On this UreF family urease accessory protein from Verrucomicrobium, the binder covers a mostly helical surface. A hydrophobic stretch of alanine, isoleucine, leucine and phenylalanine runs through it, with tryptophans at one end and charged side chains around the rim. The binder is a 63-residue minibinder.

Target sequence: MIARFPQPSTSRSSAADPDGKLALHSAETRAEHEENLSWVRWMFQSVRAQCEAILFLTHGEAGRHTMITDWGAFLEQPWKAYIAPCLLEAWRAADAGDLDALLTVDARLGQHLSPEHLSRSLFAGELLLKSTRGAKYQGVLGHLRQRIEEEAREVHLTTVWAAVSVVFQLPVADVVGEYLREEWMTSTGRHAHHADPQGLLSFAATAHRTLRDAGFHDLQIWSSP

Starting binder sequence: MKISHRELLDVFKKRGLYSDLIAYLRHFFGTDPLFSDDEILEKYPDFFDDFIEVSDKYEKREK

Co-folded model of the target and the binder:
Amino acid sequence: MIARFPQPSTSRSSAADPDGKLALHSAETRAEHEENLSWVRWMFQSVRAQCEAILFLTHGEAGRHTMITDWGAFLEQPWKAYIAPCLLEAWRAADAGDLDALLTVDARLGQHLSPEHLSRSLFAGELLLKSTRGAKYQGVLGHLRQRIEEEAREVHLTTVWAAVSVVFQLPVADVVGEYLREEWMTSTGRHAHHADPQGLLSFAATAHRTLRDAGFHDLQIWSSP
Amino acid sequence: MKISHRELLDVFKKRGLYSDLIAYLRHFFGTDPLFSDDEILEKYPDFFDDFIEVSDKYEKREK
Repeated sequence: MIARFPQPSTSRSSAADPDGKLALHSAETRAEHEENLSWVRWMFQSVRAQCEAILFLTHGEAGRHTMITDWGAFLEQPWKAYIAPCLLEAWRAADAGDLDALLTVDARLGQHLSPEHLSRSLFAGELLLKSTRGAKYQGVLGHLRQRIEEEAREVHLTTVWAAVSVVFQLPVADVVGEYLREEWMTSTGRHAHHADPQGLLSFAATAHRTLRDAGFHDLQIWSSP
Repeated sequence: MKISHRELLDVFKKRGLYSDLIAYLRHFFGTDPLFSDDEILEKYPDFFDDFIEVSDKYEKREK
């Protein structure tokens, strides 16, 4: 009996890949995803450093801030009540290319934020938007930038992040998880590694719970959208 | 606020933020592993101009 060669399958169409949402498992697709996450984390790191410098230049040493002194309380009230819903609504609008819906949710978030959080959210949002100036982006992020400039309008961090995340084709679980990570690192101070956030799993678990509560199916949460 | 780009870079250093800035710039622009301060100031004037613009808006809002 002669061994037959395996015949290569040519049915790798989108319909033939039942794990199409898991296409990030290929070495090339996974490397691209990890590179995109690296870009996003570097942009957030720069925005965080700039926000701290702005606070210092205006307020001196009193300008250090720890907006979240109780992470559990943050997750129960501002996160669950309005930040996460607004982030996900903004993400859906950005994913659909719907600039008007994106700006509508941006305004709604602003109505919920305390004056201190409002100010920080707006300047972090502008810094993140300006961080994309050197990139050749089109689509919703480019339209957002143009509208903000034309209207001399302010924009919140969650709104800009939603637009950026769509451009970087991040799975929605990463959109939520990376935002939570940055809130942790910004709000607990520069020593987030000292605070030991229980690694990425803690933020991933919170992101998955957030998405489940918003009606996402487990397959959408676990795999790339 | 009247601050030069060099003075601003020194603020990042004083606050322990310089490595975050440099890592971002290196990653964003790729293979230039070791920029001097003068090279950073020459190559990235738009970054510092943008920062000053946002910082001025923040200060004005807080007054």

All structures and binding outcomes here are computational predictions, and none has been measured. Each design makes substitutions in the current lead, the best binder so far, and is compared with it.

What happens with p.Tyr44His, in a binder loop, and p.Asp46Glu, in helix 4?

Result: The design ranks worse, and the starting binder remains the current lead. Tyr44 has no stable partner, while His44 grazes target Met1. Position 46 trades a faint touch on target Arg133 for one on Ala3. Elsewhere, binder Tyr24 loses its hydrogen bond to the backbone of target Ser131, which may outweigh the new contacts.

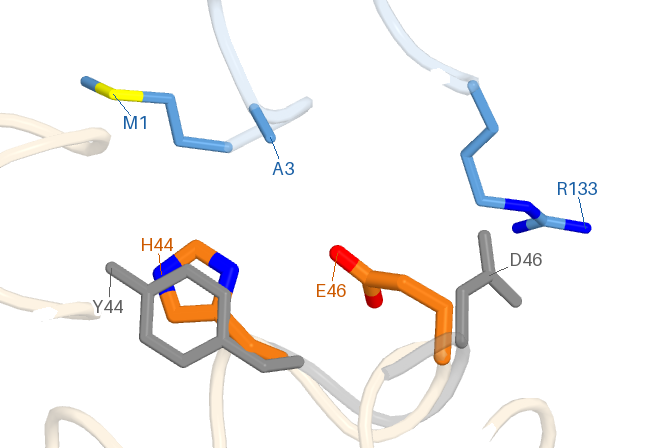
The substitutions p.Tyr44His and p.Asp46Glu, with old side chains in gray, new ones in orange, and target Met1, Ala3 and Arg133 in blue. Here and below, any dashes link polar atoms that lie close in one sampled model; only those that persist from model to model count as bonds in the text.

How does the binder fare with p.Ile3Leu, in its opening loop, and p.Arg15Tyr, in helix 1?

Result: Predicted affinity falls, and both are dropped. Leu3 rests against target Leu57, which Ile3 only brushes. Tyr15 keeps the contact with target Phe56 and adds a backbone hydrogen bond with Arg190, but a neutral ring cannot replace arginine's salt bridges to Glu52 and Glu61. That is a plausible cost, though the substitutions are not tested separately.

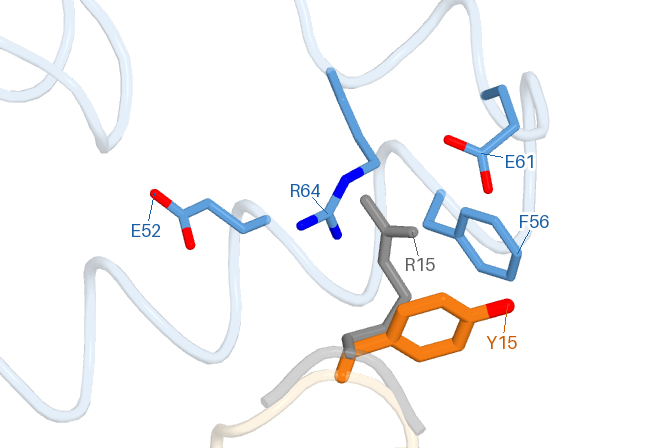
The p.Arg15Tyr site with target Glu52, Phe56, Glu61 and Arg64.

What does p.Ala23Asp do in helix 2?

Result: This design is predicted to bind more tightly and becomes the current lead. Both alanine and aspartate lie against target Trp42, so the local contacts do not explain the gain. Small shifts elsewhere may contribute: binder Phe28 makes a backbone-to-backbone hydrogen bond with target Arg4, and binder Tyr44 meets target Met1.

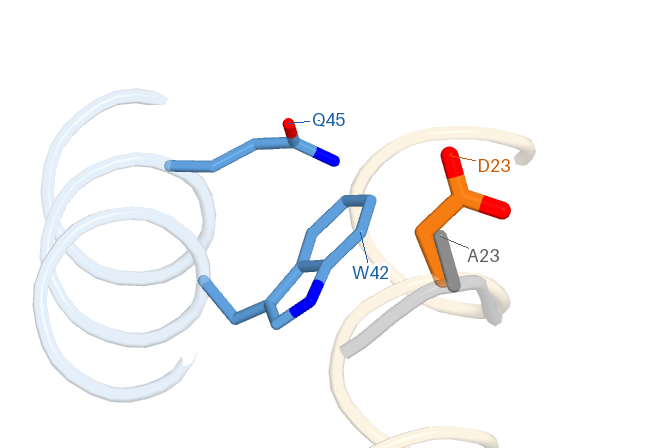
The p.Ala23Asp site with target Trp42 and Gln45.

What about p.Leu21Ile, also in helix 2?

Result: Predicted affinity rises, and Ile21 joins Asp23 in the current lead. Leu21 has no consistent contact with the target, whereas Ile21 settles against its Ala49 and Gln50. Isoleucine is the same size as leucine but branches nearer the backbone, a shape that seems to fit this target helix better.

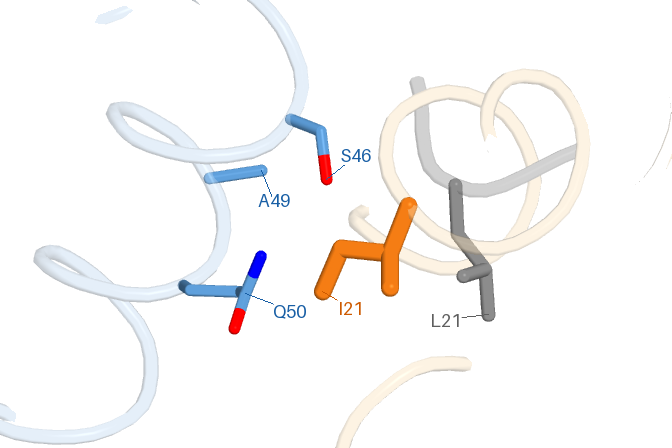
The p.Leu21Ile site with target Ser46, Ala49 and Gln50.

Does adding a hydroxyl in helix 2, through p.Phe29Tyr, matter?

Result: The design ranks about the same, so the current lead stays. Phe29 sits against target Met1 and Ala3, and tyrosine adds Ile2. The extra contact with the target's N-terminal loop brings no clear benefit.

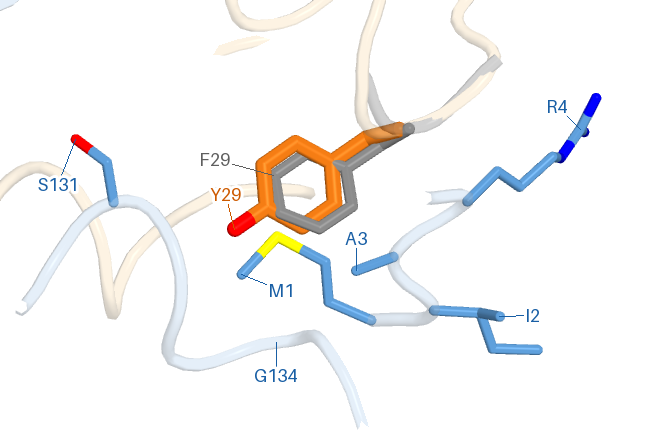
The p.Phe29Tyr site with target Met1, Ile2, Ala3, Arg4, Ser131 and Gly134.

What follows from p.Pro45Ser in helix 4?

Result: Predicted affinity is essentially unchanged, and proline is retained. Serine allows the backbone more freedom, but neither residue has a lasting contact with the target.

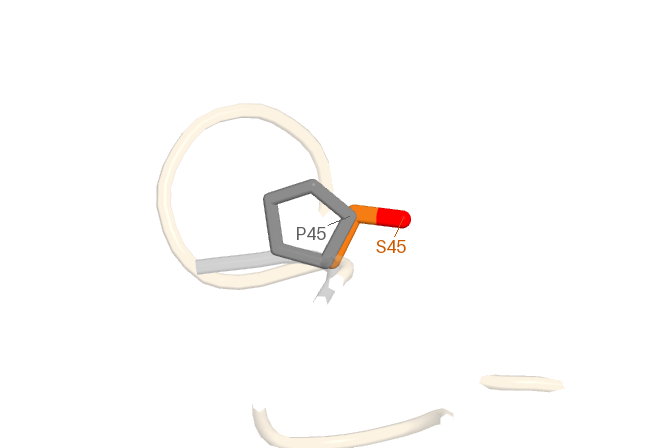
The p.Pro45Ser site, with no target residue near enough to draw.

How do p.Asp20Asn in helix 2 and p.Glu53Asp in helix 4 perform together?

Result: They score about level with the current lead and are not kept. Asp20 has a hydrogen bond to target Gln45 and a salt bridge to Arg190; neutral Asn20 gives these up and leans on Ala49. Binder position 53 still pairs with target Lys130 and still sits near the like charge of Glu126. Asp20's polar contacts appear dispensable in this setting.

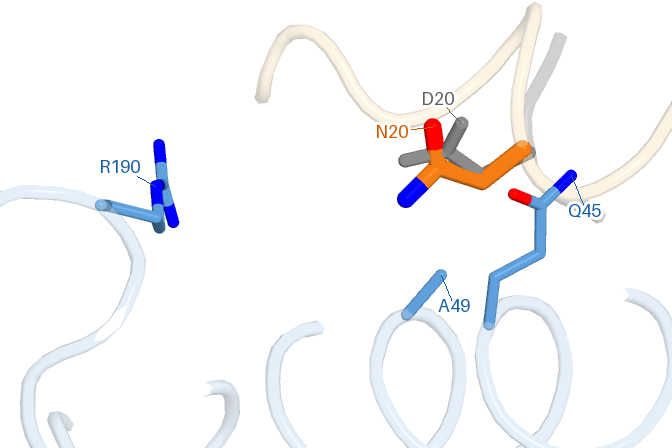
The p.Asp20Asn site with target Gln45, Ala49 and Arg190.

What is the effect of p.Phe51Thr in helix 4?

Result: The predicted loss is large, and Phe51 stays. Its ring lies across target Gln50, Ala53, Ile54 and Leu57, in the middle of the hydrophobic stretch. With threonine, the binder cannot be placed reliably on the target. A small, polar side chain probably leaves too much of this surface uncovered.

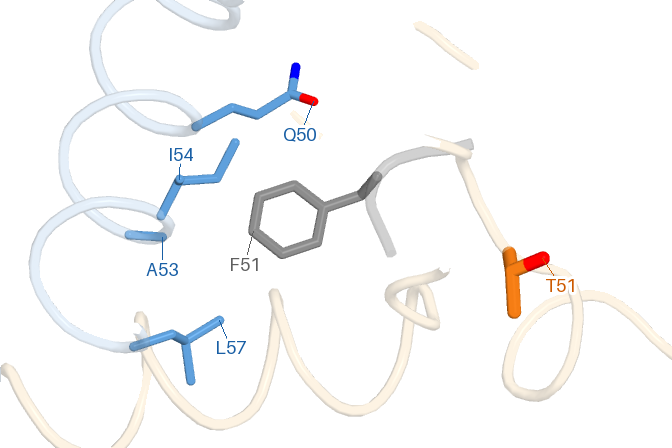
The p.Phe51Thr variant laid onto the earlier design's pose, with target Gln50, Ala53, Ile54 and Leu57.

Where do p.Leu8Trp in helix 1 and p.Glu62Asn in helix 4 take the design?

Result: It ranks far worse and is discarded. Trp8 presses on target Leu57, which Leu8 only skims, while binder Val11 loses its contacts with target Phe56 and Leu57. Position 62 exchanges contact with target His59 for a hydrogen bond to Ser119. The bulky indole may displace useful packing, although the blame cannot be assigned to one substitution.

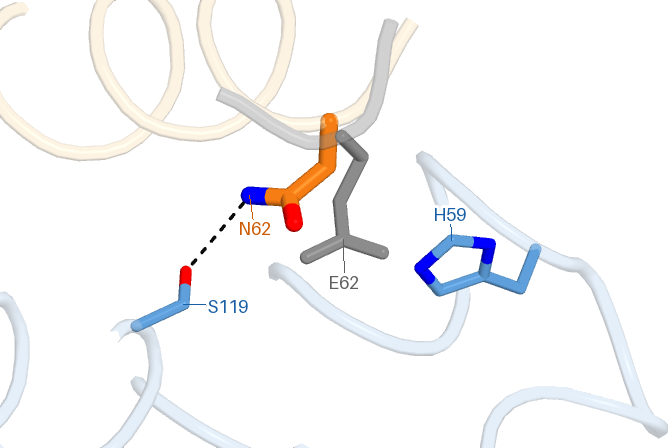
The p.Glu62Asn site with target His59 and Ser119.

What if helix 2 receives p.Phe28His and p.Phe29Glu?

Result: Predicted binding hardly moves, and the current lead stands. Phe28 touches target Phe5, Pro6, Trp39 and Met43, of which histidine keeps only Trp39. Glu29 leaves target Met1 and Ala3 and just reaches Ile2. Shedding this packing so cheaply suggests that this edge of the interface is tolerant.

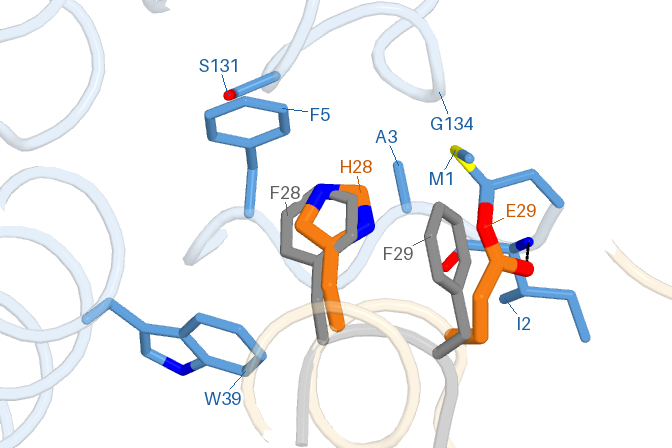
The p.Phe28His and p.Phe29Glu sites with target residues including Met1, Ile2, Ala3, Phe5 and Trp39.

And if the same helix takes p.His27Tyr and p.Phe29Leu?

Result: The design roughly ties with the current lead and is not adopted. Tyr27 lies against target Trp39 and Trp42 as histidine does, so one aromatic ring seems able to stand in for another. Leu29 retains only a glancing contact with target Ala3.

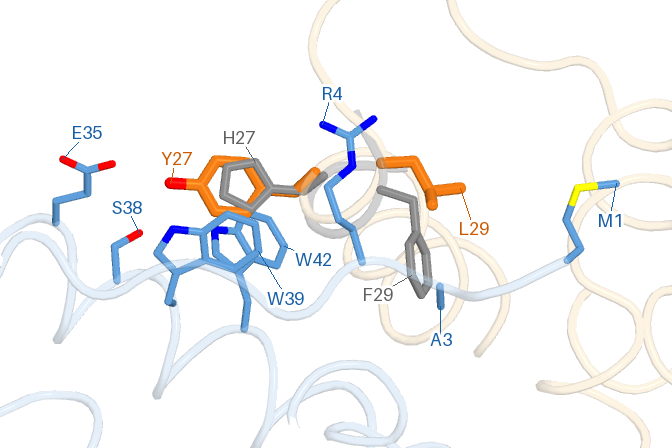
The p.His27Tyr and p.Phe29Leu sites with target residues including Met1, Ala3, Trp39 and Trp42.

What comes of p.Leu17Glu with p.Asp20His, both in helix 2?

Result: The pair is predicted to bind more weakly and is set aside. Leu17 nestles among target Ala49, Glu52, Ala53 and Arg190. Glutamate gains a salt bridge to target Arg64, but loses that packing and brings negative charge close to Glu52. His20 still touches target Gln45, without aspartate's hydrogen bond or its salt bridge to Arg190. Since Asn20 loses those too without evident cost, binder position 17 is the likelier cause.

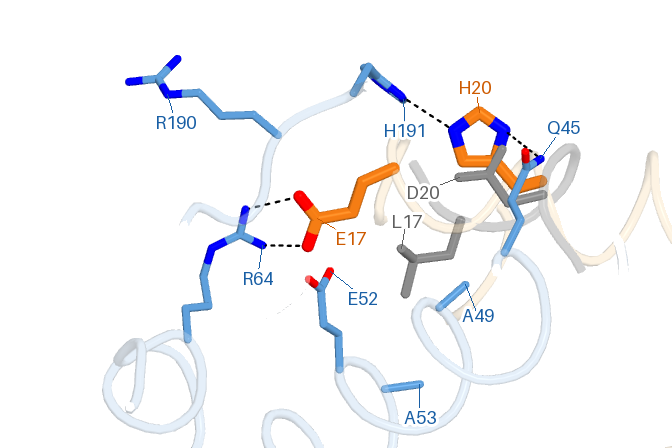
The p.Leu17Glu and p.Asp20His sites with target residues including Gln45, Ala49, Glu52, Ala53, Arg64 and Arg190.

How does p.Glu59Tyr in helix 4 compare?

Result: There is no clear predicted gain or loss, so Glu59 remains. Glutamate scarcely reaches target Thr58, while tyrosine spreads over Ile54, Thr58, Ser119 and Phe123. However, binder Val54 and Tyr58 both lose contact with target Ile54, and Tyr58 also leaves target Leu55. The new ring appears to take over surface from its neighbors.

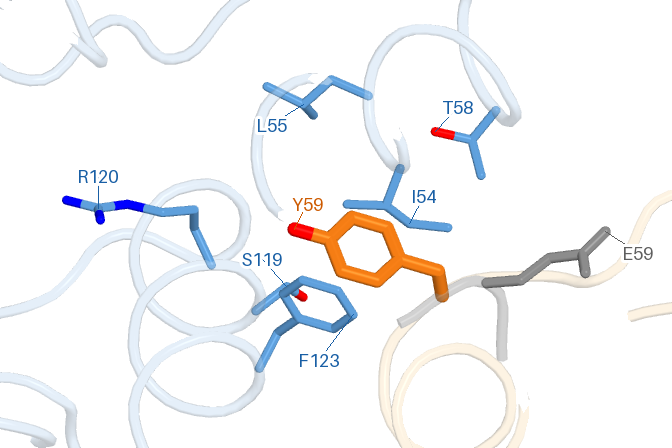
The p.Glu59Tyr site with target Ile54, Leu55, Thr58, Ser119, Arg120 and Phe123.

What happens when p.Phe29Tyr in helix 2 is paired with the loop substitution p.Tyr44His?

Result: The design scores above the current lead and replaces it. Tyr29 gives up phenylalanine's packing on target Met1 and Ala3 for light touches on Ile2, Arg4, Arg133 and Gly134. Neither residue at binder position 44 holds a steady contact. Elsewhere, binder Asp23 gains a hydrogen bond to target Gln45, and binder Phe12 and Asp20 reach target Gln50 and Ala49, respectively. Tyr29 alone is neutral and His44 is never tested alone, so the credit goes to the combination, perhaps through a subtle reseating of the binder.

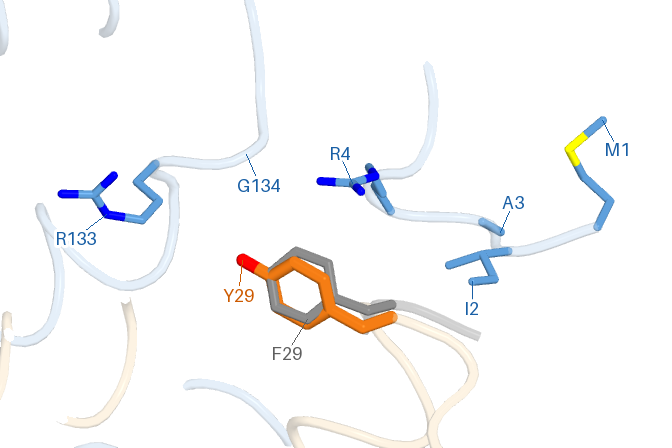
The p.Phe29Tyr site with target Met1, Ile2, Ala3, Arg4, Arg133 and Gly134.

What does p.His27Val change in helix 2?

Result: Predicted affinity falls, and histidine is kept. His27 now rests on target Trp42, and valine touches both Trp39 and Trp42, so lost local contact is not the explanation. The design does lose other contacts, including the hydrogen bond from binder Asp23 to target Gln45. Given that tyrosine is tolerated here, a flat ring may position the helix better than a short, branched side chain.

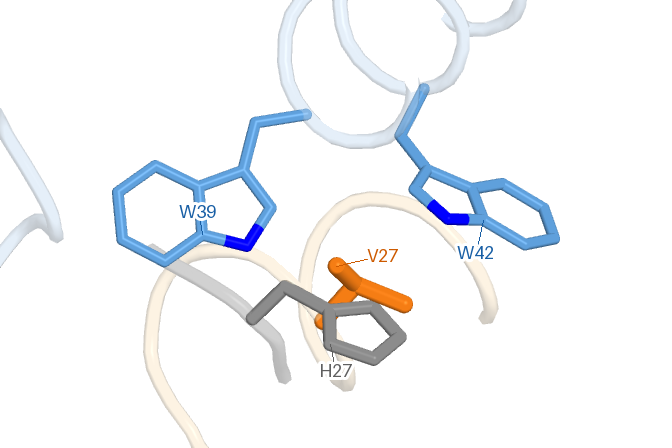
The p.His27Val site with target Trp39 and Trp42.

How does p.Phe51Thr behave now that the binder carries Tyr29 and His44?

Result: It again ranks far worse and is rejected. Removing the ring that covers target Gln50, Ala53, Ile54 and Leu57 leaves no trustworthy model of the complex. The newer substitutions apparently cannot compensate.

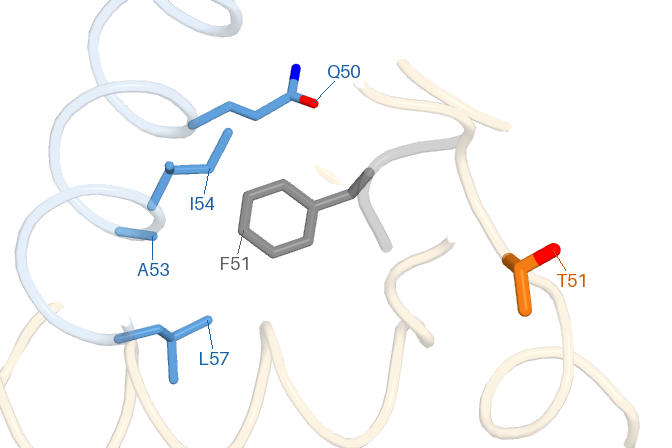
The p.Phe51Thr variant overlaid on the earlier design's pose, beside target Gln50, Ala53, Ile54 and Leu57.

What do p.Arg15Leu in helix 1 and p.Tyr58Glu in helix 4 do together?

Result: The design scores below the current lead, and neither is carried forward. Leu15 touches target Ala53, Phe56 and Arg64 but cannot form arginine's salt bridge to Glu61. Glu58 keeps target Ile54 and Phe123 and hydrogen bonds to Ser119, yet loses tyrosine's packing on Leu55, Thr58 and His59, along with the hydrogen bond to His59. Either loss could account for the outcome.

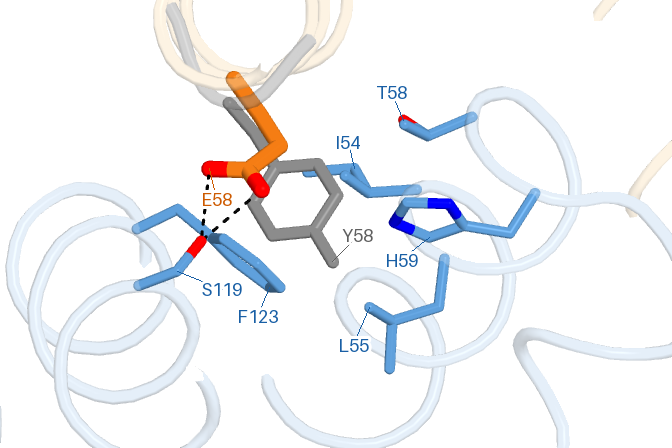
The p.Tyr58Glu site with target Ile54, Leu55, Thr58, His59, Ser119 and Phe123.

How does the binder respond to p.Phe12Gln in helix 1 and p.Glu59Ser in helix 4?

Result: Predicted affinity falls sharply, and the current lead holds. No dependable bound arrangement emerges for this design. Phe12 sits on target Gln50 and Ala53, whereas Glu59 only grazes target Thr58, so losing the hydrophobic ring is the more probable cause, though it is not isolated.

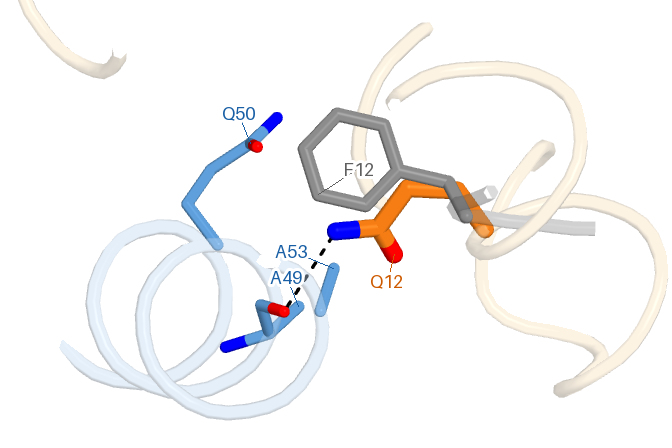
The p.Phe12Gln site with target Ala49, Gln50 and Ala53.

The best design overall carries p.Leu21Ile, p.Ala23Asp, p.Phe29Tyr and p.Tyr44His. It ranks far better than the starting binder, and its interface is predicted with confidence.

Final binder sequence: MKISHRELLDVFKKRGLYSDIIDYLRHFYGTDPLFSDDEILEKHPDFFDDFIEVSDKYEKREK

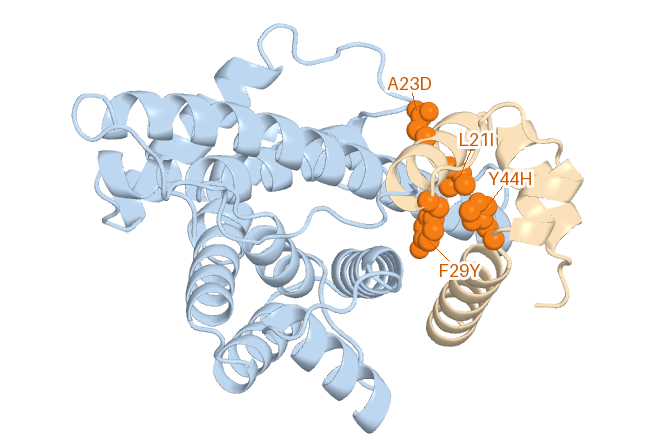
The whole final complex, with the target in pale blue, the binder in pale orange and the side chains that differ from the start as orange spheres.

For this target, the predictions favor hydrophobic cover along its helix from Ala49 to Leu57. The clearest case is the large, nonpolar ring of binder Phe51. Paired substitutions also point to an aromatic Phe12, an aliphatic Leu17 and a Tyr58 that both packs and hydrogen bonds to target His59. Around this core, they favor a positive Arg15 facing target Glu61, isoleucine at binder position 21, aspartate at 23 near target Gln45, and a ring at 27 beside target Trp42. Binder Tyr29 and His44 are favored together, while positions 28, 29 and 45 tolerate some variety.

The predictions argue against polar replacements in the hydrophobic core, negative charge beside target Glu52, and possibly bulk at binder position 8. Extra contacts alone are a poor guide, especially when a new side chain gains them at its neighbors' expense.